Side-chain substitutions in a minibinder for TsaE

The target is the tRNA threonylcarbamoyladenosine biosynthesis protein TsaE from Flavobacteriales.

Target sequence: MATLTELGRWSMQGLESLPEVARALGEALPHGGVVAIHGAMGAGKTTLVRQLLASWNVEEEGASPTFGLVHHHAVHREGGVQEVRHMDLYRLENEEEAERSGIAEMLTDGALNLVEWPERIPGLMPDDAWLIEMKVEADDSRTCILSQLRG

Starting binder sequence: MKKTPMELVEEAEEEVWEALEENDADRAVDILEEYMEELVERGFKFWAGRAYVSVKNSTVSDYVAEHGDEIEFDVDELLERLQEVFERVISQ

All structures here are modeled, and every effect on binding is an estimate that no experiment has tested.

Judge the F44M design: does binding to the target drop? Prediction: No, it holds about steady. Phe44 sits in a binder loop and rests against the target's Pro122 and Gly123. Methionine only grazes them, while the binder's Phe46 gains a contact with target Ala36, which may offset the loss. The starting design remains the running best.

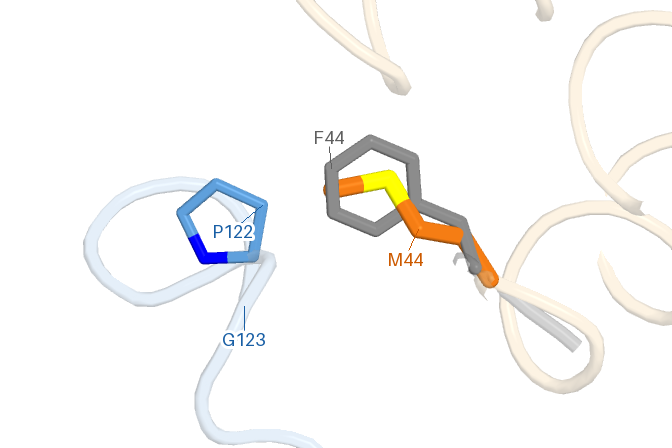
F44M beside target Pro122 and Gly123, with the old side chain in gray, the new one in orange and target residues in blue. Dashes in these pictures mark polar contacts in a single prediction; some don't hold up in repeat predictions, and the text doesn't count them.

Would you expect N57E to help this binder engage the target? Prediction: No, it should hinder engagement severely. Asn57, in the binder's third helix, hydrogen-bonds to target Arg9 and lies against target Ile145. Glutamate might seem a natural partner for arginine, but this design has no reliably modeled complex. Its extra length or its charge may suit the site poorly.

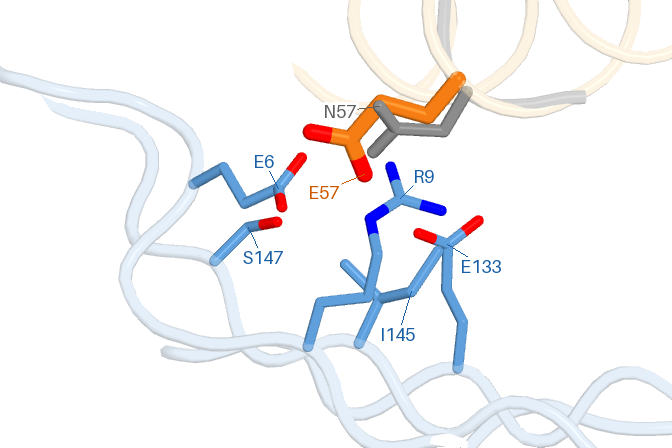
N57E overlaid on the earlier design's pose, near target Glu6, Arg9, Glu133 and Ile145.

Does F44I help or hurt? Prediction: It hurts a great deal. With isoleucine in the loop, the binder's placement is uncertain, and so is the old contact with target Pro122 and Gly123. Since methionine is tolerated here, an aromatic ring seems optional. The trouble may be that isoleucine branches right beside the backbone, restricting the shapes the loop can take.

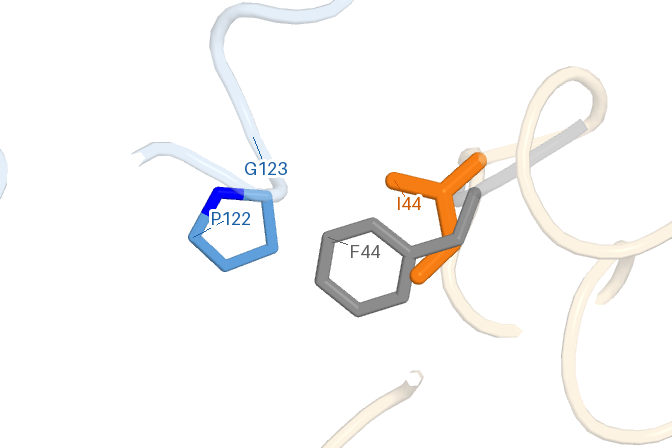
F44I overlaid on the earlier design's pose, beside target Pro122 and Gly123.

What's K45R likely to do to binding? Prediction: Likely diminish it. Lys45, in the binder's third helix, leans on target Asp127. Arginine keeps the positive charge but spreads it over a broader, flatter group. No dependable bound arrangement emerges, so the contacts cannot explain the cost of this conservative substitution.

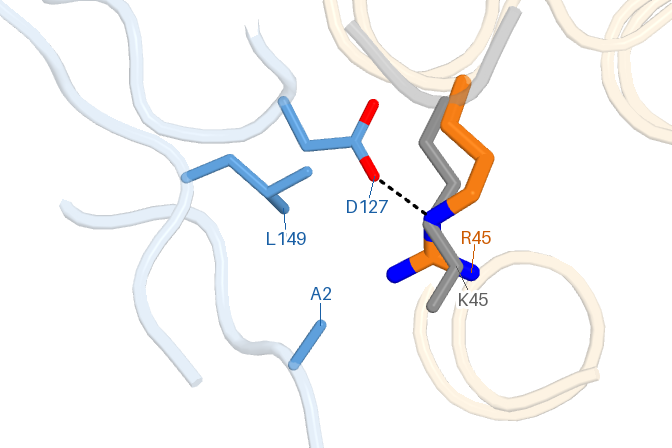
K45R with target Ala2, Asp127 and Leu149.

Does F46I make this design a weaker binder of the target? Prediction: Yes, far weaker. From the binder's third helix, Phe46 presses its ring against target Met125 and Ala129. Isoleucine is also hydrophobic, yet the design finds no convincing position on the target. A shorter, branched side chain probably cannot cover the same surface.

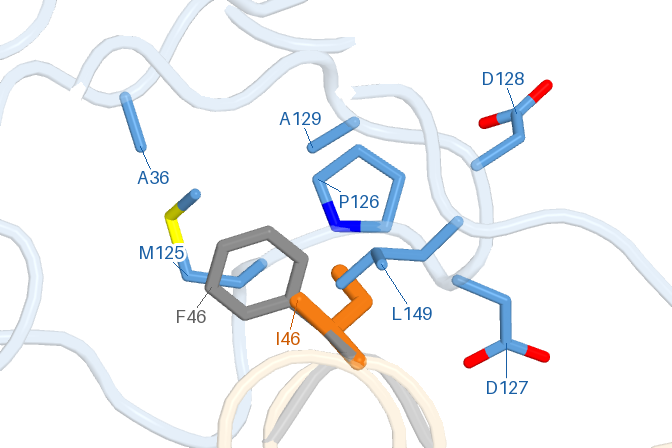
F46I superimposed on the earlier design's pose, near target Ala36, Met125, Asp127 and Ala129.

Does binding survive R50G intact? Prediction: No, it weakens sharply. Arg50, also in the binder's third helix, hydrogen-bonds to target His38 and lies against both that residue and target Leu131. With glycine, the complex cannot be modeled reliably. Glycine removes the whole side chain and tends to destabilize helices, and either effect could be responsible.

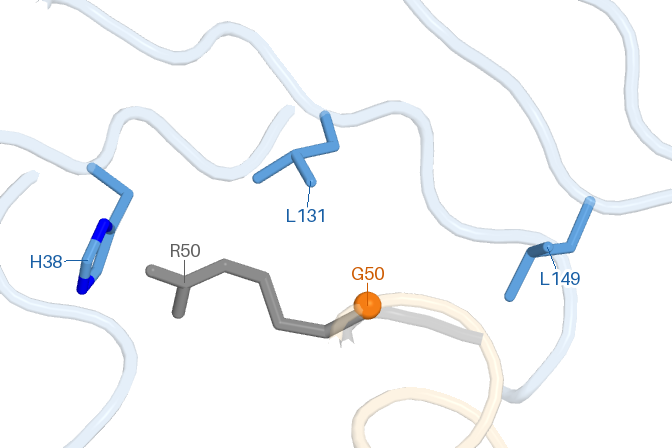
R50G with target His38, Leu131 and Leu149.

Judge the F46V design: does binding to the target drop? Prediction: Yes, it drops steeply. Valine replaces the ring that meets target Met125 and Ala129 with something even smaller than isoleucine, and the binder's placement is again uncertain. Together, these designs suggest that position 46 needs reach and breadth as well as hydrophobicity.

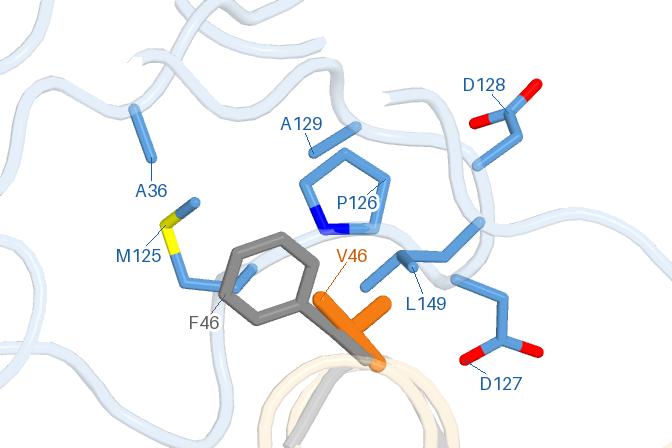
F46V superimposed on the earlier design's pose, near target Ala36, Met125, Asp127 and Ala129.

Would you expect R50L to help this binder engage the target? Prediction: Yes, it should help greatly. Leucine gives up the hydrogen bond to target His38 but stays in contact with target His38 and Leu131. Nearby, binder Phe46 picks up target Ala36, while binder Phe44 lets go of target Gly123.

A plausible reading is that this patch favors nonpolar packing, which leucine supplies without the cost of drawing a charge out of water. Glycine also removes the charge, but leaves nothing to pack. The R50L design becomes the running best.

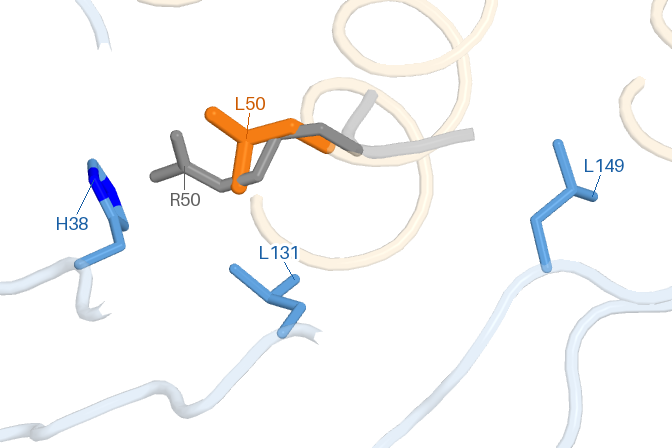
R50L with target His38, Leu131 and Leu149.

Does F46W help or hurt? Prediction: Neither. In the running best, binder Phe46 touches target Ala36, Met125, Ala129 and Leu131. Tryptophan keeps those partners, reaches target Asp127 and hydrogen-bonds to the backbone of target Ala129. The site seems to accept a larger aromatic ring, though the added contacts bring no clear predicted gain. Phenylalanine stays.

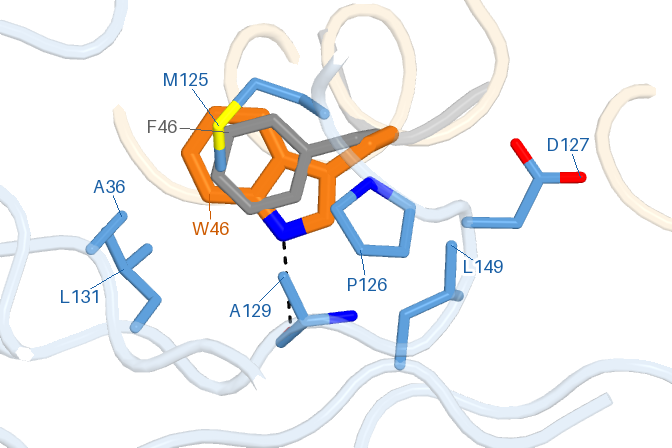
F46W among target Ala36, Met125, Asp127, Ala129 and Leu131.

What's S91N likely to do to binding? Prediction: Likely enhance it. Ser91, in the binder's fourth helix, only brushes target Ala2. Asparagine settles against target Met1 and Ala2 and forms a hydrogen bond with the Ala2 backbone. Its longer amide side chain apparently spans a gap that serine cannot. The running best is now R50L+S91N.

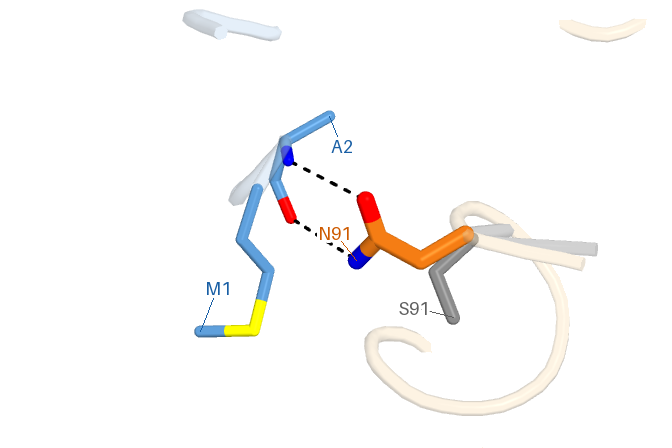
S91N beside target Met1 and Ala2.

Does F46K make this design a weaker binder of the target? Prediction: Yes, much weaker. Binder Phe46 occupies a nonpolar patch formed by target Ala36, Met125, Ala129 and Leu131, and the lysine design yields no trustworthy bound structure. Lysine has length but lacks a flat face, and it would presumably bring a charge onto a surface poorly suited to one.

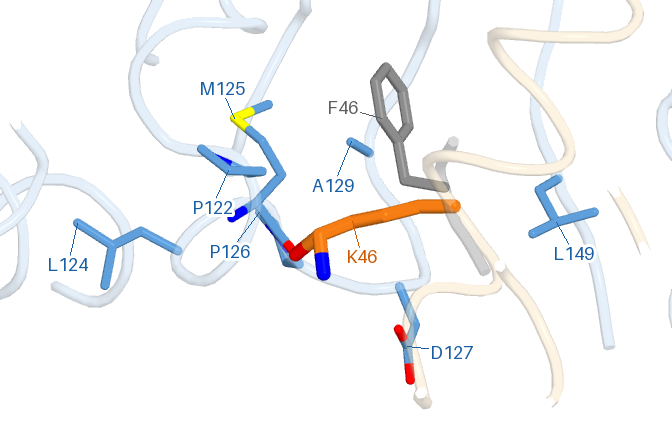
K46 from the F46K substitution, near target Pro122, Met125, Asp127 and Ala129.

Does binding survive N57F intact? Prediction: No, it weakens. In the running best, binder Asn57 hydrogen-bonds to target Arg9 and Glu133, touches target Ile145 and has a backbone hydrogen bond with target Lys135. Phenylalanine keeps the backbone bond and lies against Arg9 and Ile145, but its ring cannot replace the amide's hydrogen bonds, which probably explains the decline. Binder Val53 also loses contact with target Glu133, and binder Lys56 is no longer near the like charge of target Arg9.

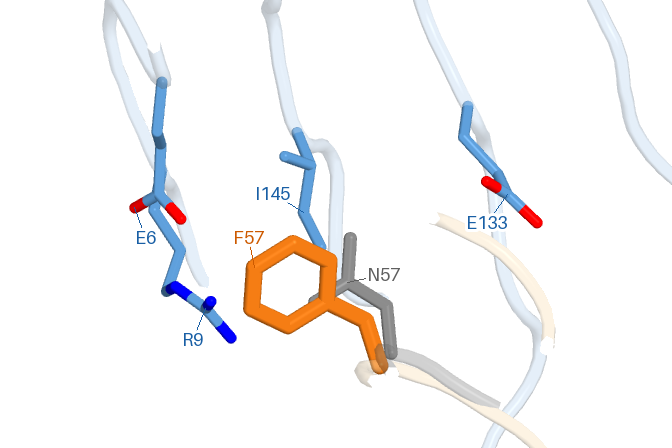
N57F with target Glu6, Arg9, Glu133 and Ile145.

Judge the S61E design: does binding to the target drop? Prediction: Yes, it drops. Ser61, in the binder's third helix, makes only glancing contact with target Lys135. Glutamate forms salt bridges with target Arg9 and Lys135, so the contacts alone do not explain the result. Salt bridges do not always repay the cost of stripping water from their charges, and that may be the case here.

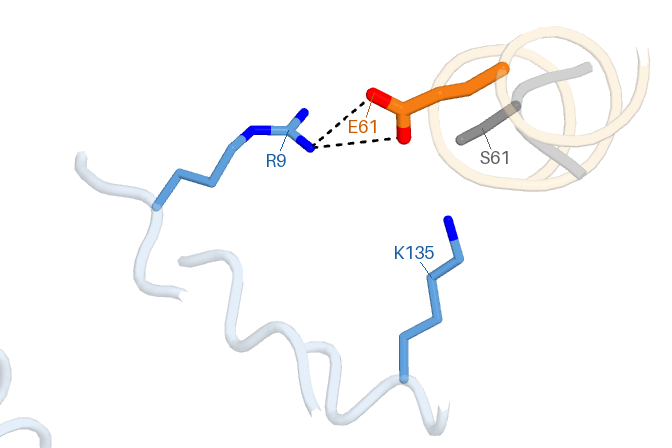
S61E beside target Arg9 and Lys135.

Would you expect L50F to help this binder engage the target? Prediction: No, it should hinder engagement. Phenylalanine meets target His38 and Leu131 as leucine does, but binder Phe46 loses its contact with target Ala36. The bulkier ring may disturb the fit of its neighbor a turn away on the helix. Leucine is kept.

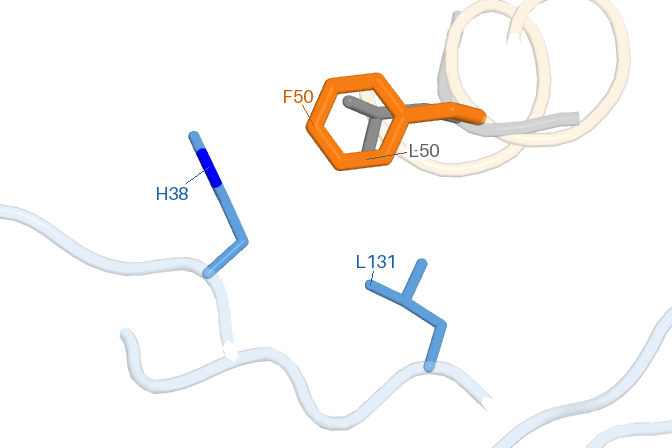
L50F beside target His38 and Leu131.

Does N57W help or hurt? Prediction: It hurts. Tryptophan spreads across target Glu6, Ile145 and Ser147, but the hydrogen bonds to target Arg9, Glu133 and Lys135 are gone. As with N57F, binder Val53 parts from target Glu133, and binder Lys56 from target Arg9. Aromatic bulk seems a poor trade for a small amide in this polar region.

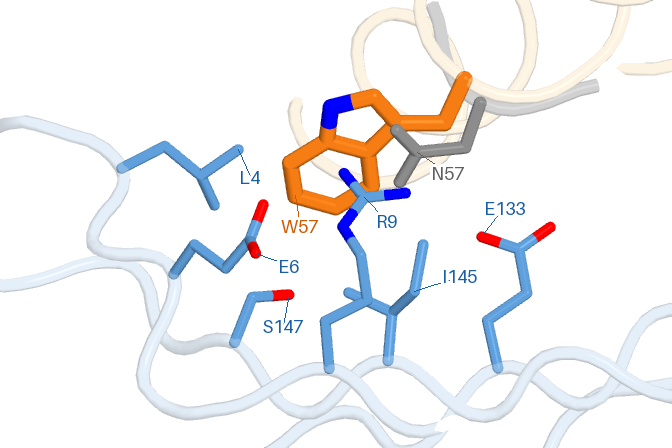
N57W among target Glu6, Arg9, Glu133, Ile145 and Ser147.

What's N91E likely to do to binding? Prediction: Likely diminish it. Glutamate loses asparagine's contact with target Met1 and its hydrogen bond to the backbone of target Ala2, a residue it now scarcely reaches. Glutamate is longer than serine too, so length alone is unlikely to explain asparagine's advantage. The neutral amide, which can both donate and accept hydrogen bonds, probably matters.

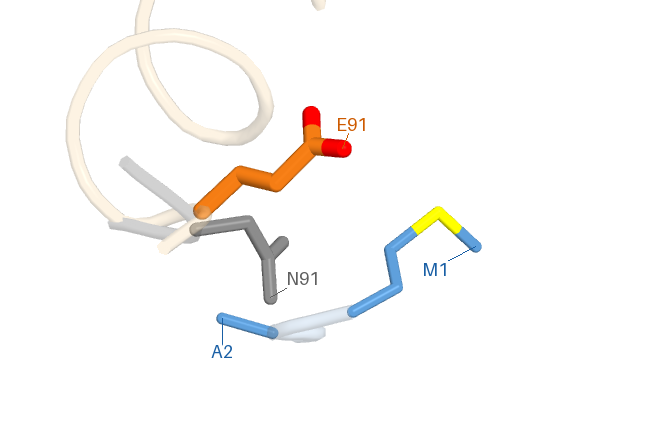
N91E beside target Met1 and Ala2.

Does W47V make this design a weaker binder of the target? Prediction: Yes, far weaker. Trp47, in the binder's third helix, covers target Pro118, Glu119, Pro122 and Met125 and hydrogen-bonds to the Pro122 backbone. Valine retains only the packing against Pro122.

Binder Phe46 gains target Pro118, but binder Met6 loses target His38, binder Val53 loses target Leu4, and binder Asn57 loses its hydrogen bond to target Arg9. Aromatic rings stack well against prolines, and these scattered losses suggest that the tryptophan also helps seat the whole binder.

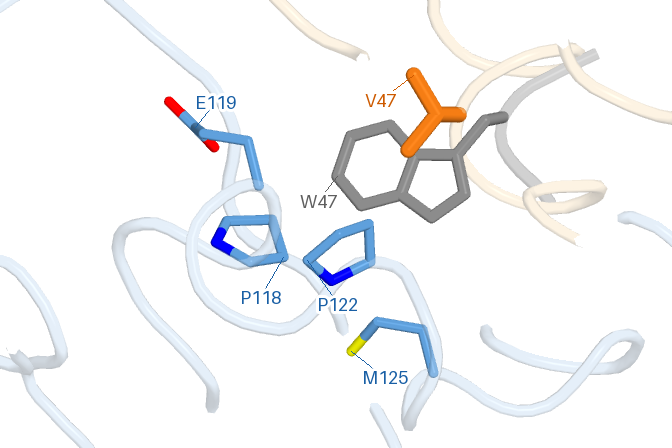
W47V with target Pro118, Glu119, Pro122 and Met125.

Does binding survive V53A intact? Prediction: Yes, and it improves greatly. Val53, in the binder's third helix, presses against target Leu4 and Glu133. Alanine only skims those residues and target Leu131, while binder Phe46 gains a contact with target Asp127.

The contacts do not readily explain so large a gain. Alanine favors helices more than valine does, and its smaller size may ease crowding beside the charged Glu133 of the target. V53A joins the running best.

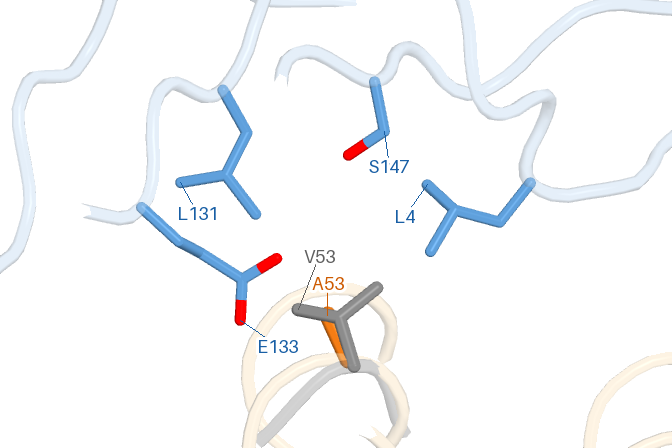
V53A with target Leu4, Leu131, Glu133 and Ser147.

The best design overall is R50L+V53A+S91N. It is predicted to bind far better than the starting design, and its interface is modeled with confidence.

Final binder sequence: MKKTPMELVEEAEEEVWEALEENDADRAVDILEEYMEELVERGFKFWAGLAYASVKNSTVSDYVAEHGDEIEFDVDELLERLQEVFERVINQ

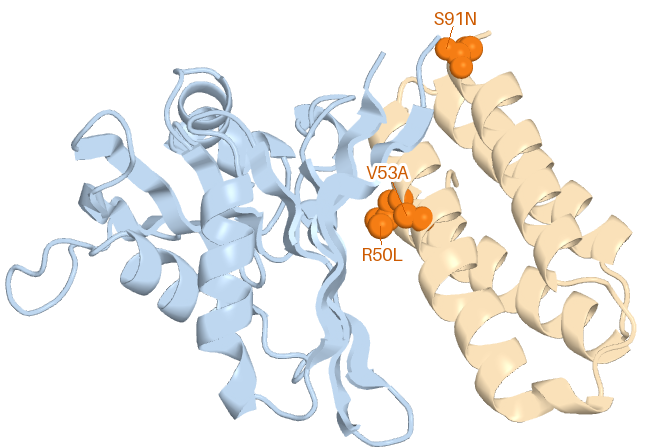
The whole final complex, with the target in pale blue, the binder in pale orange and the side chains of R50L+V53A+S91N as orange spheres.

For this target, the predictions favor an interface centered on the binder's third helix. Position 46 needs a large aromatic side chain, phenylalanine or tryptophan, for the nonpolar patch around target Met125 and Ala129. Position 47 favors tryptophan against target Pro118 and Pro122. Further along the helix, less bulk is preferred, with leucine at 50 against target His38 and Leu131, and alanine at 53.

The polar contacts are predicted to work best with small neutral amides: binder Asn57 for target Arg9 and Glu133, and binder Asn91 for the backbone at the target's N terminus. Binder position 44 accepts phenylalanine or methionine, and position 45 prefers lysine to arginine.

The predictions argue against isoleucine at binder position 44, small branched side chains at 46 or 47, and lysine at 46. They also disfavor glycine, arginine or phenylalanine at 50, aromatic rings at 57, and glutamate at 57, 61 or 91, even where it forms salt bridges. Matching each patch in size and chemistry appears to matter more than adding contacts.